Student: The target is a KEN domain-containing protein from Hemiselmis: MVQGAAVKRPTAAQAHSHPFFWGKARRLQFLMDLSDAVEAREPEDALVQALERRAARVFGASWEPLIERELLEDLGARRKYDYGQLCHLLRAIRNKKSHYYDLGEGVRELLGPMPEGYLSYWASRFPHLLMEAHRALGEFGKRSALPHALAPYFAPDA

The starting minibinder is: MDDDDDDDDEEEEEEREERLKKSFKIARPEYDSLDAIRERLMRIVERFAKNLDSPEGREEYDKALQLIIPIHEQLEEPLEKHHRALRRRRRRR

Structure prediction before any mutation:
Amino acid sequence: MVQGAAVKRPTAAQAHSHPFFWGKARRLQFLMDLSDAVEAREPEDALVQALERRAARVFGASWEPLIERELLEDLGARRKYDYGQLCHLLRAIRNKKSHYYDLGEGVRELLGPMPEGYLSYWASRFPHLLMEAHRALGEFGKRSALPHALAPYFAPDA
Amino acid sequence: MDDDDDDDDEEEEEEREERLKKSFKIARPEYDSLDAIRERLMRIVERFAKNLDSPEGREEYDKALQLIIPIHEQLEEPLEKHHRALRRRRRRR
């Protein structure tokens, strides 16, 4: 059974591509797909550079001061993050979602319930993250093919 | 002024952590409220469109969205400014 709400039946395909129409679950999935798409790319990659030019707008010099110590300690226990890089923020969001049900109760309570609370945790700290990333990809896509997994978030029938 | 910065005092981290938690107790509900506003705006736009099956209804819908989306995007800016301001320590006067 599906929810038949009008919001769940999105408008024409051209309106579908703007993040204004996305629910929290789709916003989170976009961030997950974006992180996966840039995971193995080198720092010199044109897509990585396009995203990193937006880092200052998203978190200034570092995203570390905006994250509680308990979560920072959990992040550092598993991987070393460069808190000056936007792609590393995306990786942190992806990794904690992937391991959400293995997290300690305190960290899980901090992050909130999946998927809506989890998105709200990150989006309330980084309110420009979604739109800056989407804009960077849209501009990149005018000159180069977007990674295949990201195409659904832009104009249909690419 | 070095006397306002406890540059070797890591106990200030506890105070910073408390400010951070207090700030985001406010910011998360505000983000959720902005999302609820977005949904209400979408419902209003749907009422402007009498028939999304027709070119006329879709055009009315698109015009309404072109008006509303920039307004919603403006609502996110104060949230970011609030978070950046809380990152700095307060100076006394």

Tutor: Every structure and binding outcome here is computed, not measured.

Student: What does Glu17→Arg/Glu77→Gln do to the binder?

Tutor: It ranks worse than the start. Glu17 lies against target Glu68 and Arg69, hydrogen-bonding to the latter's backbone, while Glu77 grazes target His128. The candidate has no reliable placement. Arginine may be repelled by Arg69, but the two mutations aren't separated.

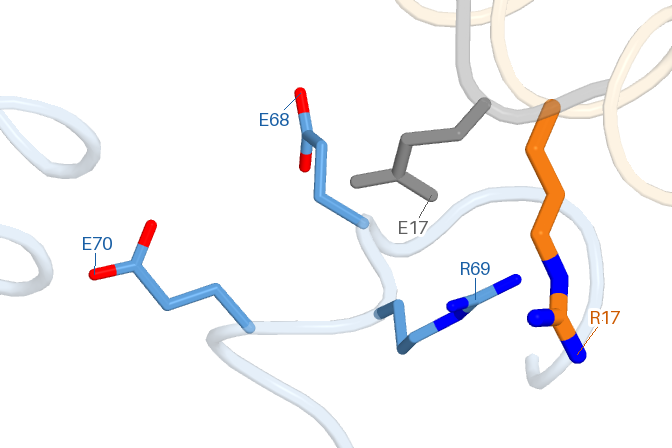
Glu17→Arg near target Glu68, Arg69 and Glu70, with the old side chain gray, the new one orange and target residues blue. The close-ups each come from a single predicted structure, whose polar contacts are dashed; the description keeps to bonds found in a majority of the models.

Student: And Arg38→Phe?

Tutor: Predicted binding is far weaker. Arg38, in the binder's first helix, rests on target Phe20 and hydrogen-bonds to its backbone. Phenylalanine removes a positive charge near target Arg27, but its ring cannot donate that bond, which may be why the model no longer docks it convincingly.

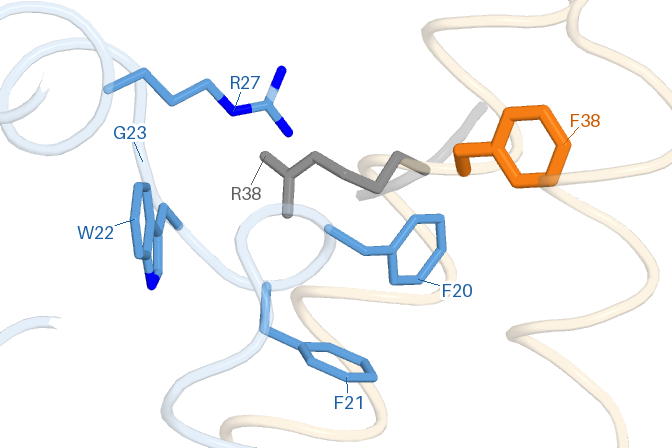
Arg38→Phe near target Phe20, Trp22 and Arg27.

Student: What about Phe24→Leu, in the same helix?

Tutor: That is a predicted gain, and it becomes the running best. Phenylalanine touches target Leu66 and Arg125; leucine keeps Arg125. The binder's second helix now reaches further, with His83 meeting target Leu66 and Arg90 bonding to the backbone of target Pro65. The smaller side chain perhaps lets it settle closer.

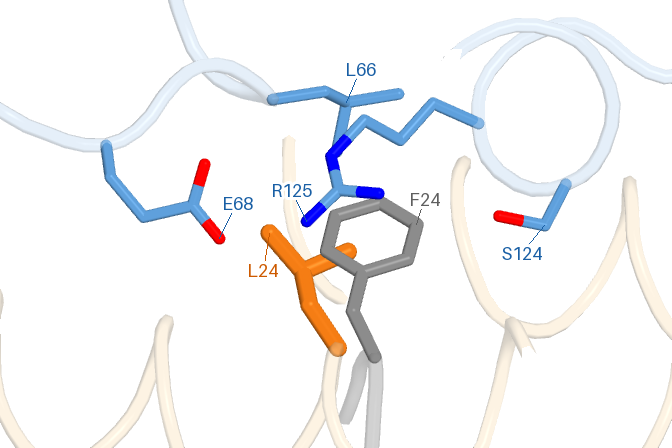
Phe24→Leu near target Leu66, Glu68 and Arg125.

Student: How does Glu13→Arg/Asp35→Leu/Leu86→Glu compare?

Tutor: It ranks far worse, with no dependable binding mode. In the running best, Glu13 has a backbone hydrogen bond with target Arg69, Asp35 forms a salt bridge with target Arg27, and Leu86 touches target Leu66. Losing the acid or charging a hydrophobic contact could each contribute.

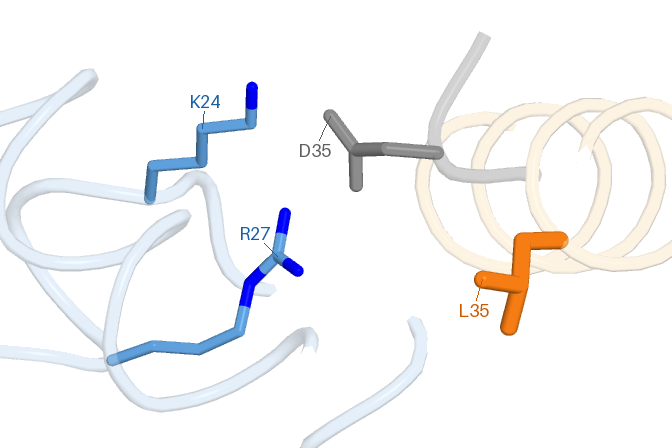
Asp35→Leu near target Lys24 and Arg27, with the candidate laid onto the earlier pose.

Student: And Arg38→Phe/Arg90→Lys?

Tutor: A large predicted loss, and the docking is uncertain. Arg38 contacts target Phe20, and Arg90 bonds to target Pro65. Phenylalanine at 38 ranks far worse alone too, so this says little about the lysine.

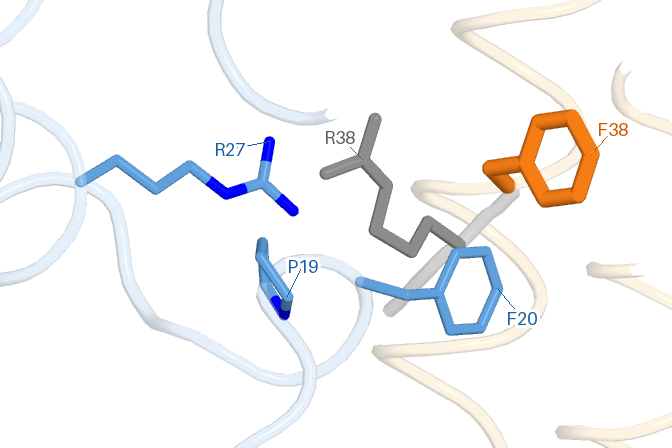
Arg38→Phe near target Pro19, Phe20 and Arg27.

Student: What happens with Arg38→His?

Tutor: It is predicted to weaken binding greatly, leaving no trustworthy pose. Histidine is polar but shorter and mostly neutral, so it may not reproduce arginine's fit against target Phe20.

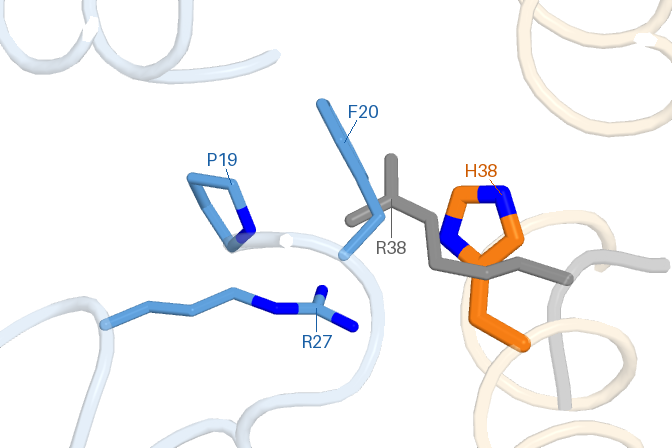
Arg38→His near target Pro19, Phe20 and Arg27.

Student: And Met42→Ala/His83→Asn?

Tutor: Predicted binding is stronger, and both mutations are carried forward. Met42 touches target Phe21, whereas alanine touches Phe20 as well. Asn83 keeps histidine's hydrogen bond to the backbone of target Ser124 and adds another to that of Arg125. Binder Arg38 gains a bond to target Trp22's backbone, though Asp35 loses its salt bridge to target Arg27. Smaller residues may allow a snugger fit, but neither can take the credit alone.

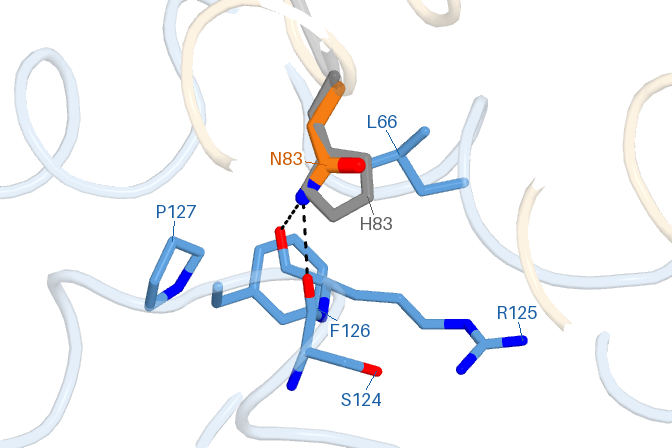
His83→Asn near target Leu66, Ser124 and Arg125.

Student: What comes of Glu17→Lys/Glu76→Ala/Glu80→Phe?

Tutor: It ranks about the same, so the running best stays. Phe80 keeps glutamate's contact with target His128 and adds Arg57, Val58 and Phe59, while Ala76 sits more firmly on target Pro127. But the pose shifts, position 17 lets go of target Arg69, and binder Lys21 loses its salt bridge to target Glu70. Gains and losses plausibly cancel.

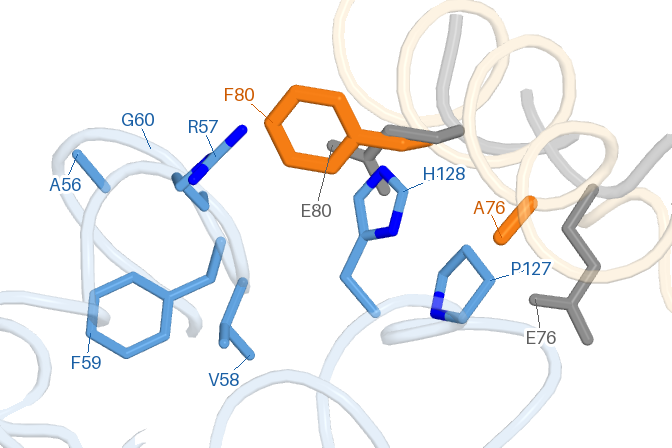
Glu80→Phe and Glu76→Ala near target Arg57, Val58, Phe59, Pro127 and His128.

Student: And Arg38→Gly?

Tutor: This one ranks worse. Arginine bonds to the backbones of target Phe20 and Trp22, while glycine only brushes Phe20. The binder still docks, so the loss likely reflects those missing bonds, perhaps along with a less stable helix.

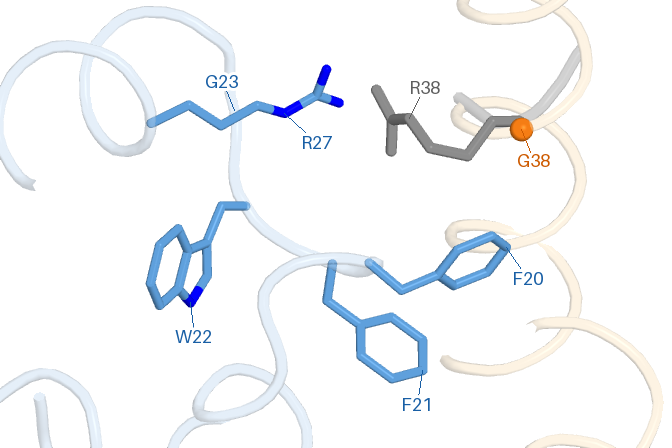
Arg38→Gly near target Phe20, Trp22 and Arg27.

Student: How about Arg38→Val/Arg87→Met?

Tutor: The predicted loss is large, with no credible placement. Besides Arg38's bonds, it gives up Arg87, which bonds to the backbone of target Phe59 and lies along Pro65 and Leu66. Neither replacement side chain can donate a hydrogen bond, and either could be responsible.

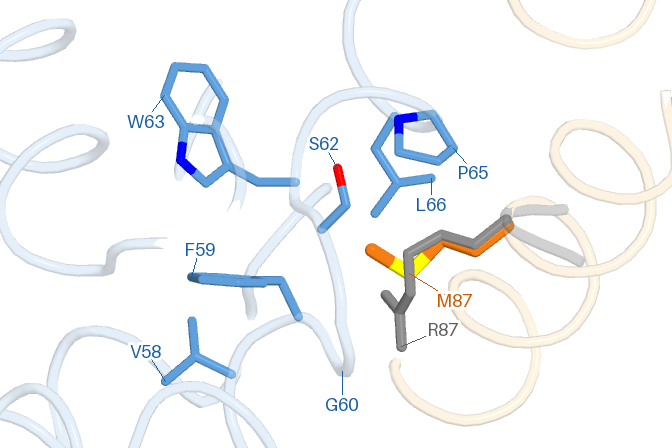
Arg87→Met near target Phe59, Pro65 and Leu66.

Student: And Glu76→Ala/Arg91→Lys?

Tutor: Predicted binding is essentially unchanged, and neither mutation is kept. Position 76 still only skims target Pro127, and lysine rests on target Pro65 as arginine does. Both sites seem tolerant of these swaps.

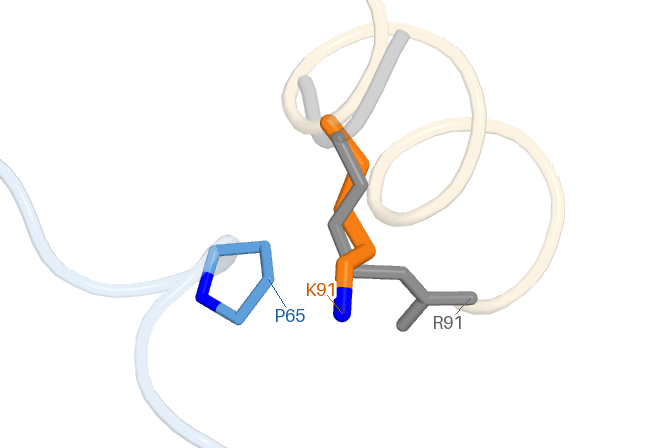
Arg91→Lys beside target Pro65.

Student: What does Arg28→Phe/Arg90→Ile do?

Tutor: It ranks far worse and cannot be placed with confidence. Arg28 bonds to the backbone of target Leu110 and lies against Ser120 and Tyr121; Arg90 bonds to the backbones of target Pro65 and Ile67. Hydrophobic side chains presumably forfeit these anchors, though their shares are unknown.

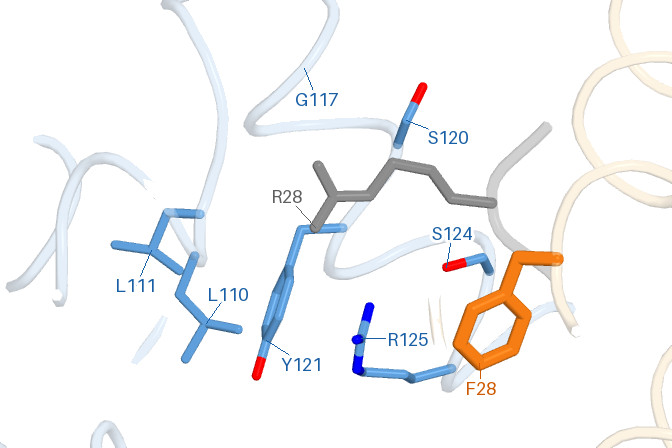
Arg28→Phe near target Leu110, Ser120, Tyr121 and Arg125.

Student: And Arg38→Val/Arg91→Phe?

Tutor: Predicted binding is much weaker, with the pose in doubt. Valine cannot make Arg38's bonds to target Phe20 and Trp22, making it the likelier cause, although phenylalanine replacing Arg91 beside target Pro65 isn't tested alone.

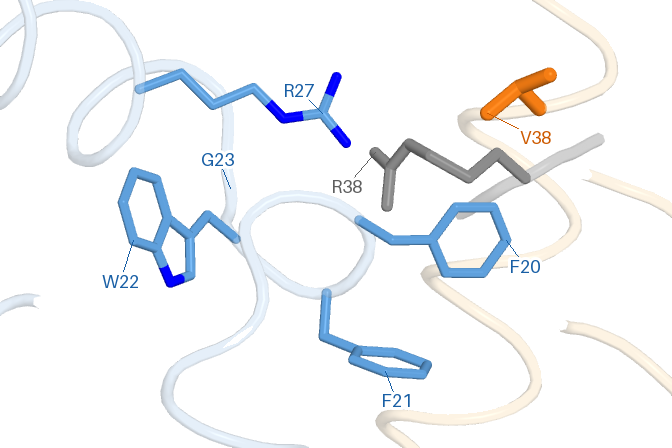
Arg38→Val near target Phe20, Trp22 and Arg27.

Student: What about Arg58→Leu/Ile68→Ala/Glu76→Tyr?

Tutor: It is predicted to strengthen binding and becomes the running best. Arg58 has no lasting contact, whereas leucine meets target Arg9. Ala68 retains isoleucine's contact with target Phe20, which binder Val45 now touches too. Tyr76 lies against target Pro127, which glutamate hardly reaches. Aromatic rings suit proline, and removing a positive charge near Arg9 may help, but no mutation is isolated.

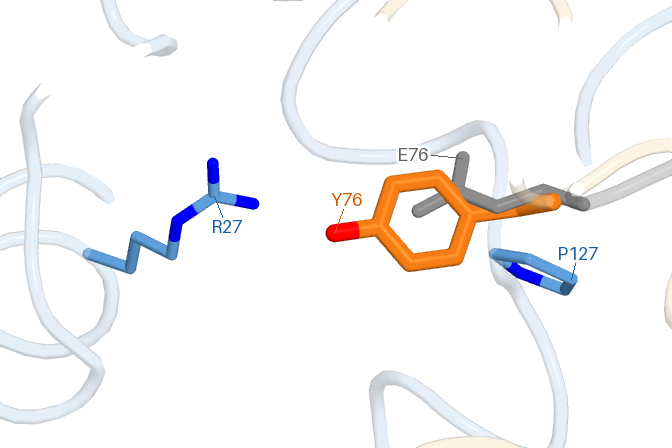
Glu76→Tyr with target Pro127 and Arg27.

Student: And Leu41→Gln/Leu65→Phe/Ala85→Gln?

Tutor: That brings a large predicted loss and no reliable docking. Leu41 and Leu65 cover target Phe20 and Phe21 respectively, while Ala85 makes no steady contact. Added polarity at 41 or bulk at 65 could spoil this hydrophobic patch.

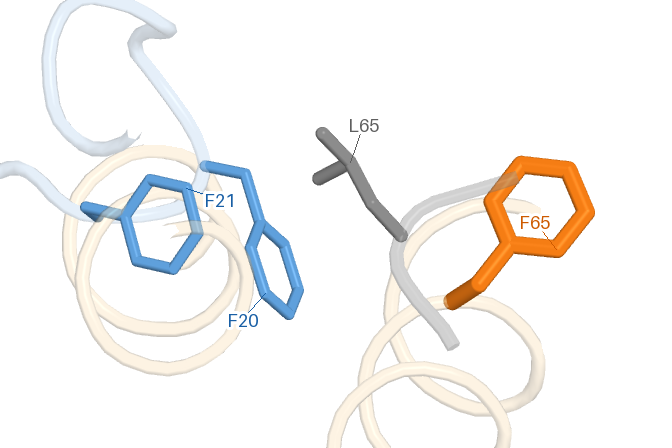
Leu65→Phe near target Phe20 and Phe21, with the candidate laid onto the earlier pose.

Student: How does Glu13→Lys/Arg38→His/Ala42→His fare?

Tutor: It ranks worse. Position 13 grazes target Arg69 either way, and His42 touches target Phe20 and Phe21 as alanine does. His38 keeps the backbone bond to Phe20 but loses the one to Trp22, which may contribute. The contacts don't explain why this candidate docks when the earlier His38 candidate doesn't.

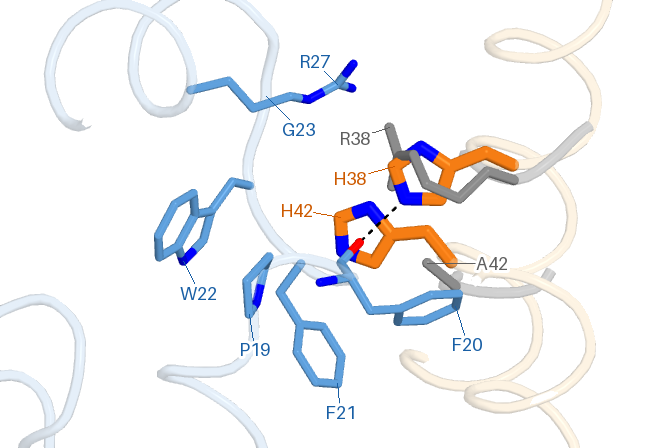
Arg38→His and Ala42→His near target Phe20, Phe21 and Trp22.

Student: Which design is best overall?

Tutor: The one carrying Phe24→Leu/Met42→Ala/Arg58→Leu/Ile68→Ala/Glu76→Tyr/His83→Asn. It ranks far better than the start, with a confidently predicted interface.

Its sequence is: MDDDDDDDDEEEEEEREERLKKSLKIARPEYDSLDAIRERLARIVERFAKNLDSPEGLEEYDKALQLAIPIHEQLYEPLEKHNRALRRRRRRR

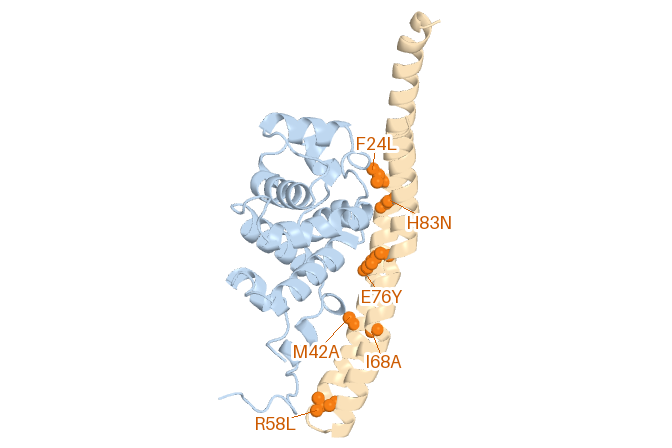
The final complex, with the target pale blue, the binder pale orange and the side chains that differ from the start as orange spheres.

Student: So what does this target want from a binder?

Tutor: The predictions favor compact hydrophobic side chains around target Phe20 and Phe21, supplied by binder Leu41, Ala42, Val45, Leu65 and Ala68. They also favor hydrogen-bond donors facing the target's backbone: Arg38 above all, with Arg28, Asn83, Arg87 and Arg90 supported only by combined mutations. Leucine beats phenylalanine at binder position 24, and the best design sets Tyr76 against target Pro127, Leu58 near target Arg9, and the acids Asp32 and Glu73 opposite target Lys24 and Arg135.

They argue against replacing Arg38, despite the like charge of target Arg27 nearby, since every candidate that does so ranks worse. More tentatively, avoid swapping the other backbone-bonding arginines for hydrophobic residues, or adding bulk or polarity around the target's paired phenylalanines.